# Side-chain substitutions in a minibinder against a rubredoxin-like domain-containing protein

The target is a rubredoxin-like domain-containing protein, or possibly one domain of it.

Target sequence: MNEYKLYKCQICGDPYLGDDAPINCPYCGAKKHYFVDAHDYVNKFEQENNFSREEQDNFKAALDIEIGNASFYKAAAESSAEDIHKWLFKALMKVESEHASIFSKHLKIIKPALFDVEASTDGEVNLQESHRREQIAIESYREFAEAATSPRAREVFSALVEIENDHLGLED

The site has two parts. A helical face presents Ile84, Trp87, Leu88, Ala91 and Lys94, while neighbouring strands and loops present Pro15, Tyr16, Ile23, Pro26 and Tyr27. The binder is a 63-residue protein with three helices.

Starting binder: KTKKDKAKAIIKMLAGKIYEEANEELEEIFAPEEVDEEKLKELMDKVFEYNDEMDEERKEKFQ

The structures and binding outcomes here are all computed predictions, with no affinity measurements behind them. Each mutant is made from the best design so far, called the parent, and replaces it only if predicted to bind better.

## L14I

With L14I, the binder is predicted to hold the target more firmly. Binder Leu14, in helix 1, rests against target Ala91, and isoleucine keeps that partner. Moving the branch closer to the backbone may improve the fit, though the contacts alone do not explain the gain. L14I is carried forward.

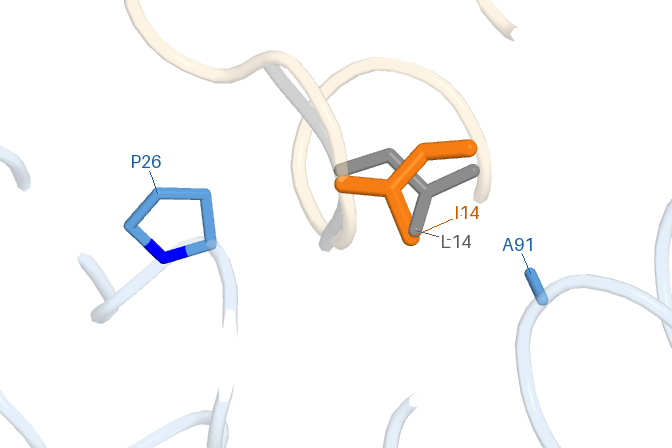
L14I, with the old side chain in gray, the new one in orange, and target Pro26 and Ala91 in blue. Throughout, dashed lines are the polar contacts of just the one model drawn; the text counts only contacts that most of the models share.

## E20D

The E20D mutant is expected to bind about as well as the parent. Binder Glu20, in helix 2, lies against target Ile23 and hydrogen-bonds to its backbone, whereas the shorter aspartate only grazes it. That hydrogen bond apparently contributes little.

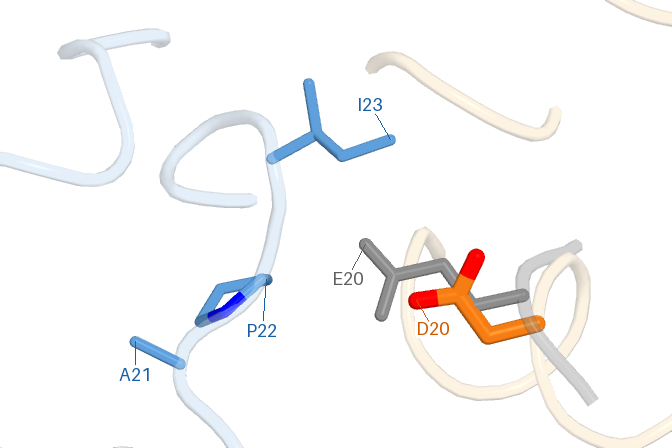
E20D beside target Ala21, Pro22 and Ile23.

## K12R

K12R versus the parent: equivalent in predicted binding. Binder Lys12, in helix 1, touches target Ile23, while arginine keeps the charge but finds no lasting partner. Elsewhere, binder Ile18 replaces Lys17 against target Tyr16, and binder Phe48 picks up target Lys94. These shifts may offset one another.

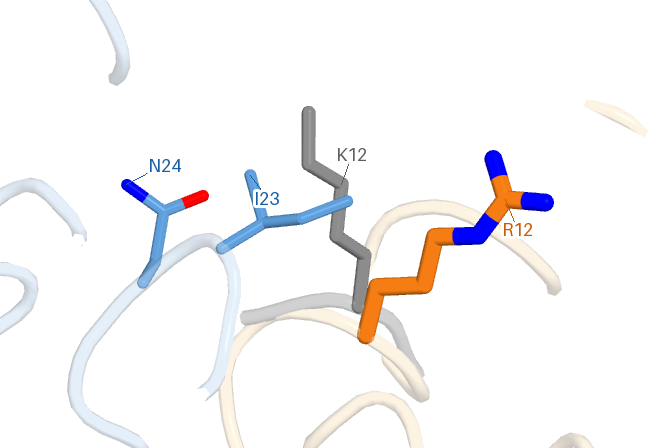
K12R near target Ile23 and Asn24.

## A7F

The computed affinity of A7F comes out behind the parent's. Binder Ala7, in helix 1, hardly reaches target Ile84, whereas phenylalanine meets both Ile84 and Trp87. Added hydrophobic contact need not help: the ring may crowd a patch that other binder side chains already cover.

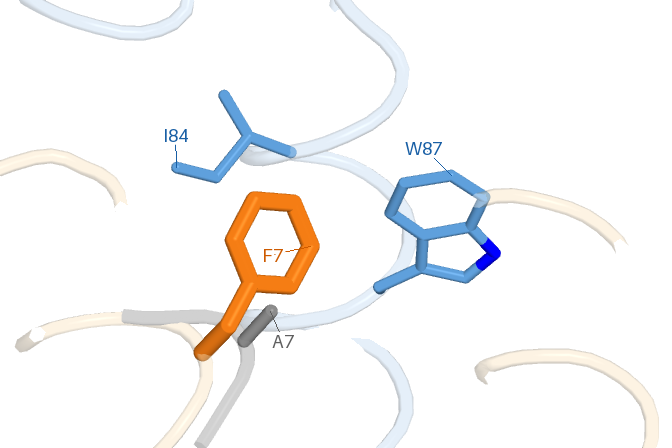
A7F with target Ile84 and Trp87.

## M44A

With M44A, the modelled hold on the target is far weaker. Binder Met44, in helix 3, lies against target Trp87, and with alanine the complex has no reliable predicted arrangement. Methionine's long, sulfur-containing chain suits an indole ring, and a methyl group probably leaves much of that ring uncovered.

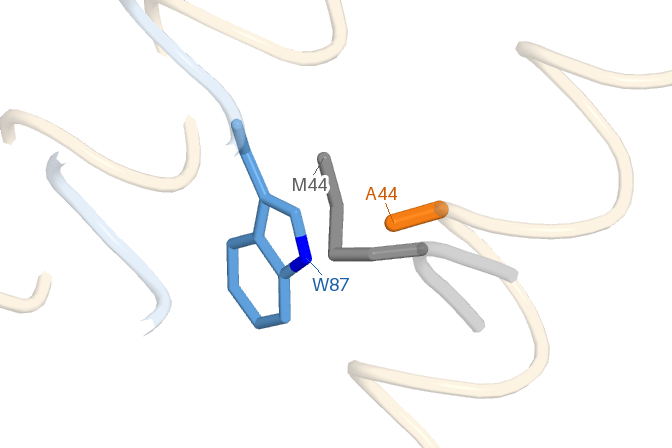
M44A beside target Trp87.

## M44S

The M44S mutant is predicted to bind far worse than the parent. Again the methionine that meets target Trp87 is removed, and the binder cannot be placed with confidence. Serine is both small and polar, so it presumably offers the ring little.

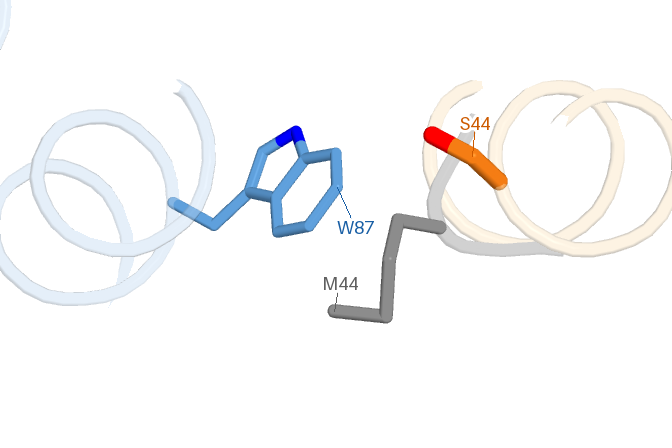
M44S laid onto the parent's pose, with target Trp87.

## I10E

Against the parent, I10E is far weaker in predicted binding. Binder Ile10, in helix 1, nestles against target Trp87 and Leu88. The mutant yields no trustworthy bound structure, so its contacts are uncertain. A likely cost is stripping water from a carboxylate to put it among nonpolar side chains.

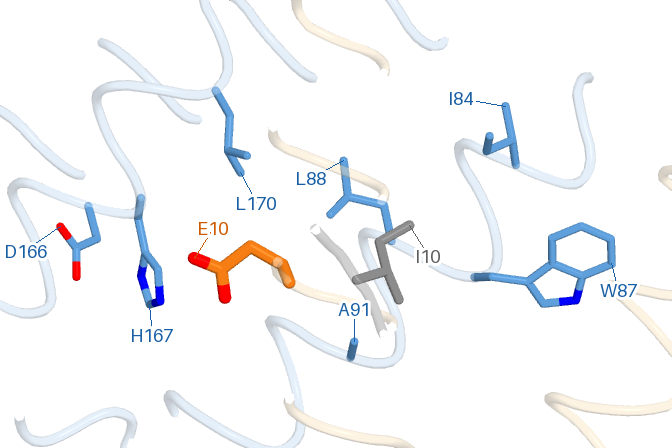
I10E among target residues including Trp87, Leu88, Ala91 and Leu170.

## I10K

The computed affinity of I10K falls far behind the parent's. Lysine replaces the isoleucine that meets target Trp87 and Leu88, and no dependable binding mode emerges. Since both charges fare badly, the position appears to need a hydrophobic side chain.

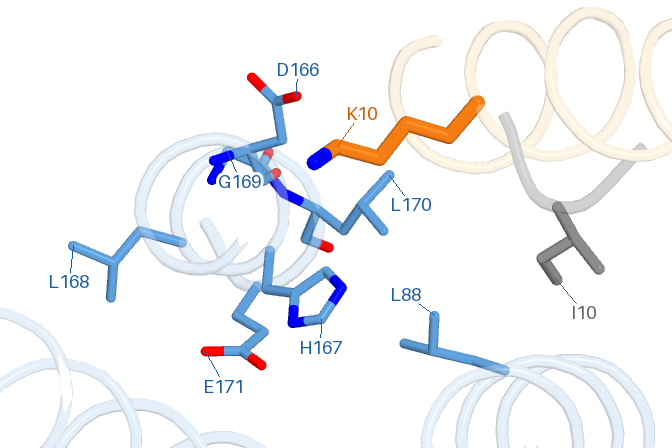
I10K laid onto the parent's pose, with target Leu88 and Asp166 through Glu171.

## K1R

With K1R, the binder is expected to hold the target about as firmly as before. Binder Lys1, in the N-terminal loop, only brushes target Gly169 and Asp172, and arginine does likewise. Both the charge and the marginal contact are preserved.

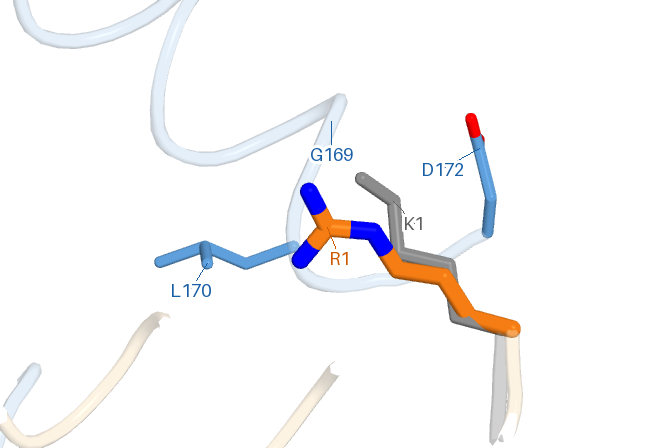
K1R near target Gly169, Leu170 and Asp172.

## I11L

The I11L mutant is modelled as binding worse than the parent. Neither side chain at this helix 1 position makes a persistent target contact. Elsewhere, binder Lys1 gains a hydrogen bond to the backbone of target Gly169, and binder Met54 loses target Tyr27. The effect may be indirect, through the packing of the binder's own helices.

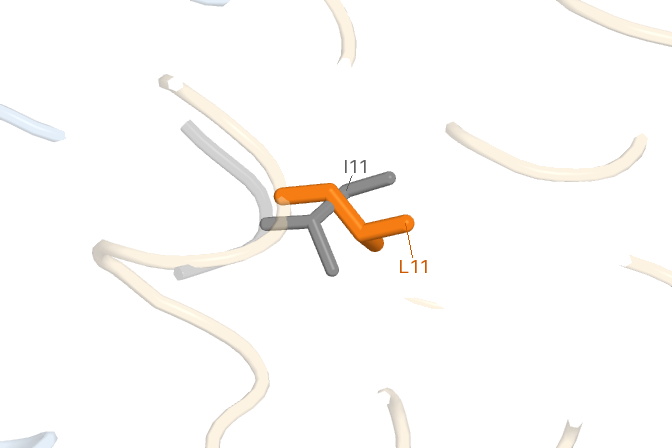
I11L, with no target residue close enough to be drawn.

## K17P

K17P versus the parent: far stronger in predicted binding. Binder position 17, in the loop after helix 1, touches target Tyr16 as either lysine or proline. Binder Lys6 now gains contacts with target His85 and Leu88 and a salt bridge to Glu124, while binder Met13 loses target Leu170.

Proline sits well against aromatic rings and restricts the backbone, so it may steady the loop and seat helix 1 more favorably. K17P joins L14I in the parent.

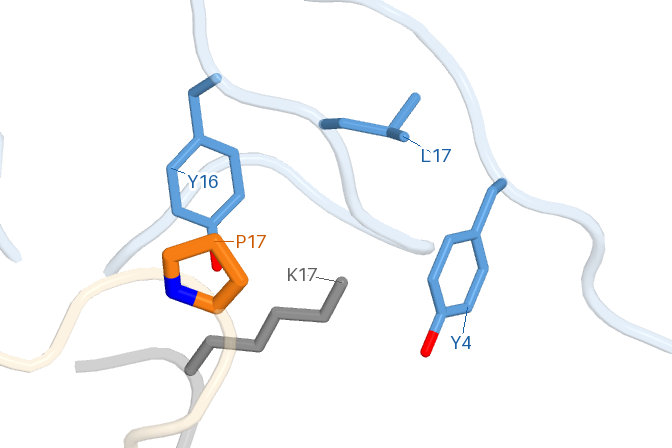
K17P with target Tyr4, Tyr16 and Leu17.

## M44T

The predicted affinity of M44T comes out behind the new parent's. Threonine touches target Trp87, as binder Met44 does, but it is shorter and partly polar and probably covers the ring less well. Keeping a partner does not guarantee an equally good interaction.

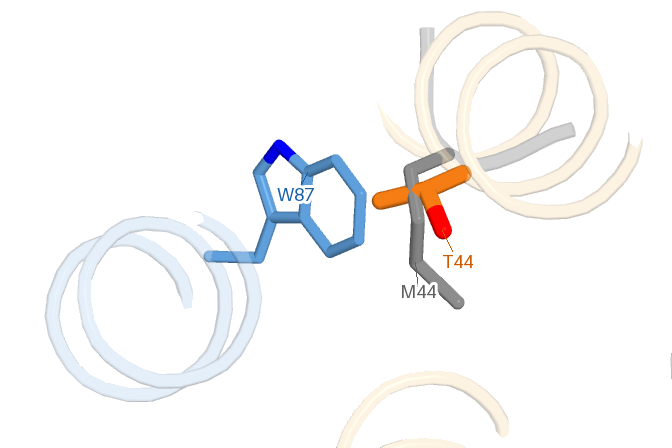
M44T beside target Trp87.

## M54F

With M54F, the modelled hold on the target is about the same. Binder Met54, in helix 3, leans on target Tyr27, and so does phenylalanine. Either nonpolar side chain seems adequate, with no evident reward for pairing two aromatic rings.

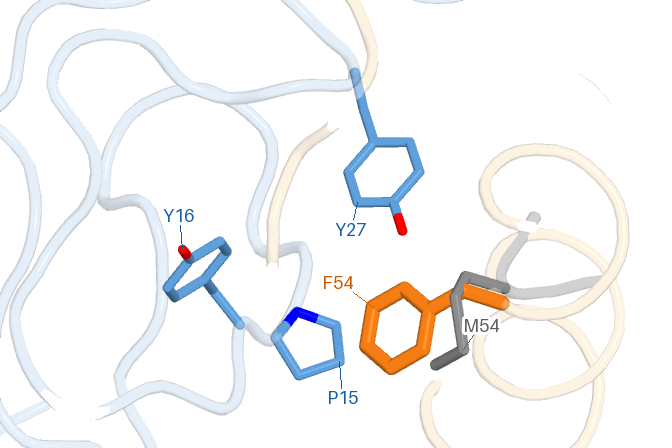
M54F with target Pro15, Tyr16 and Tyr27.

## I14F

The I14F mutant is predicted to bind far worse than the parent. Binder Ile14 meets target Ala91. Phenylalanine keeps this contact and also reaches target Lys94, which binder Phe48 no longer touches. Together with L14I, this suggests a snug space where shape matters and a ring disturbs its neighbours.

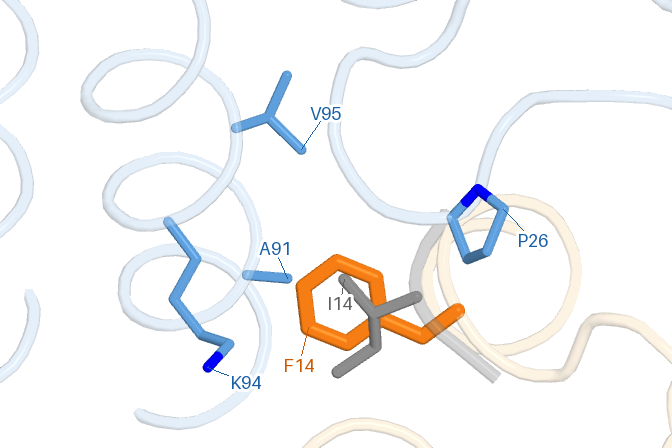
I14F among target Pro26, Ala91, Lys94 and Val95.

## K1L

Against the parent, K1L is equivalent in computed binding. Binder Lys1 here touches target Asp172, while leucine turns to target Leu170. Lysine, arginine and leucine all fare alike, suggesting that little depends on this terminal side chain.

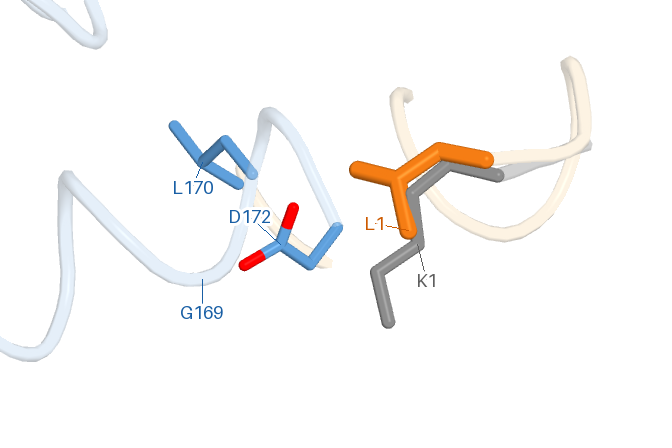
K1L near target Gly169, Leu170 and Asp172.

## M13Y

The predicted affinity of M13Y trails far behind the parent's. Binder Met13, in helix 1, fits against target Ala91, Leu92 and Val95. Tyrosine keeps only Val95 of these, reaching instead to target Asn24, Gly29, His167 and Leu170 and hydrogen-bonding to His167.

Meanwhile, binder Lys6 loses target His85, Leu88 and the Glu124 salt bridge. The rigid ring may displace helix 1, at a cost that its new contacts cannot repay.

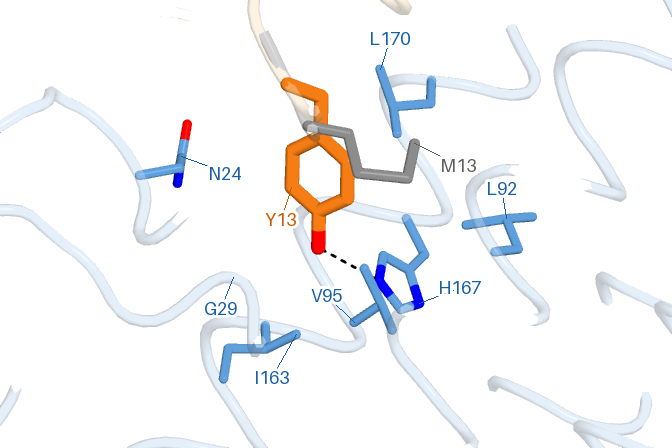
M13Y among target residues including Asn24, Leu92, Val95, His167 and Leu170.

## D55V

With D55V, the binder is predicted to grip the target more firmly. Binder Asp55, in helix 3, scarcely meets target Tyr27, whereas valine settles against it. A compact nonpolar group plausibly suits this aromatic surface better than a carboxylate does. The parent now carries L14I/K17P/D55V.

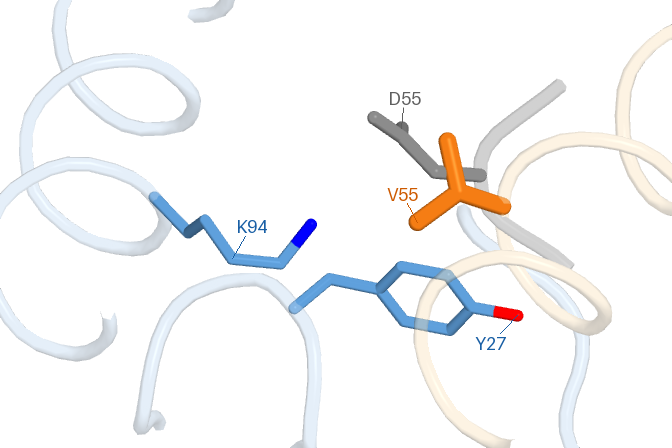
D55V with target Tyr27 and Lys94.

## M13E

The M13E mutant is expected to bind far worse than the parent. Binder Met13 contacts target Ala91 and Leu92, and glutamate leaves both for Leu170. Binder Asn51 gains packing against target Lys94, but binder Lys1 loses target Leu170, and binder Lys6 loses target His85 and the Glu124 salt bridge. Like tyrosine, glutamate seems unable to occupy methionine's nonpolar niche, with effects felt along helix 1.

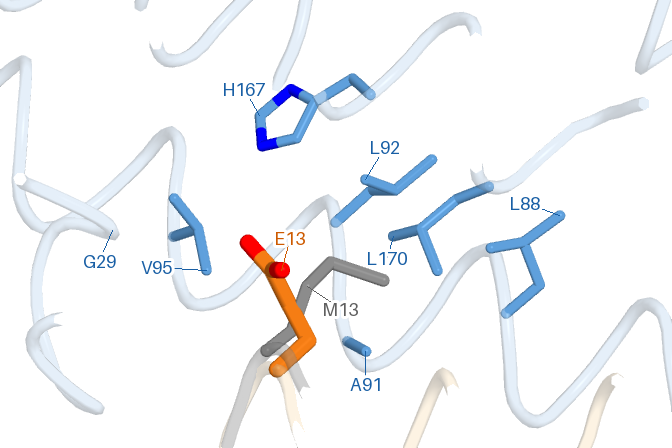
M13E among target residues including Ala91, Leu92, Val95 and Leu170.

## K3L

K3L versus the parent: weaker in predicted binding. Both side chains at this helix 1 position rest on target Ile84. Binder Met13 gains target Val95, but binder Lys1 loses its packing against target Leu170 and Asp172, and binder Lys6 loses target His85. The local contact does not explain the decline, though the start of the helix may shift.

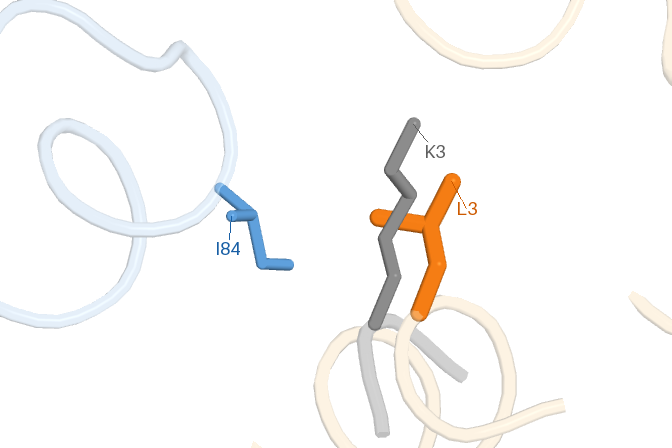
K3L beside target Ile84.

## The final design

The best design is L14I/K17P/D55V. It is predicted to bind far better than the starting binder, and its interface is modelled with confidence.

Final binder: KTKKDKAKAIIKMIAGPIYEEANEELEEIFAPEEVDEEKLKELMDKVFEYNDEMVEERKEKFQ

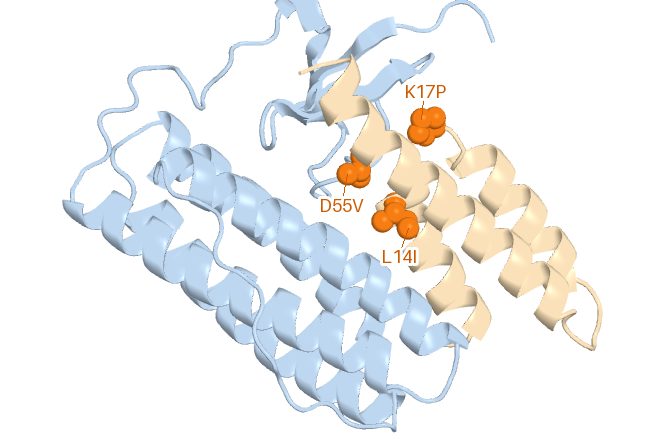
The final complex, with the target in pale blue, the binder in pale orange and the L14I/K17P/D55V side chains as orange spheres.

## What this target wants from a binder

On the helical face, the predictions favor well-fitted hydrophobic side chains: binder Ile10 against target Trp87 and Leu88, binder Met44 against Trp87, binder Met13 against Ala91 and Leu92, and binder Ile14 against Ala91. On the strands and loops, they favor proline at binder position 17 beside target Tyr16 and valine at 55 against target Tyr27, with either methionine or phenylalanine at 54.

Around this core, binder Lys6, Asp52 and Arg58 form modelled salt bridges to target Glu124, Lys94 and the pair Asp14 and Glu98, respectively, while binder Phe48 spans the helical face. These binder positions were never substituted, so their individual importance is untested. Binder positions 1, 12 and 20 tolerate the substitutions tried.

The predictions disfavor a charge at binder position 10, glutamate at 13, aromatic rings at 7, 13 or 14, short side chains at 44, and leucine at 3 or 11. Overall, they favor side chains that fit the available space over those that simply touch more of the target.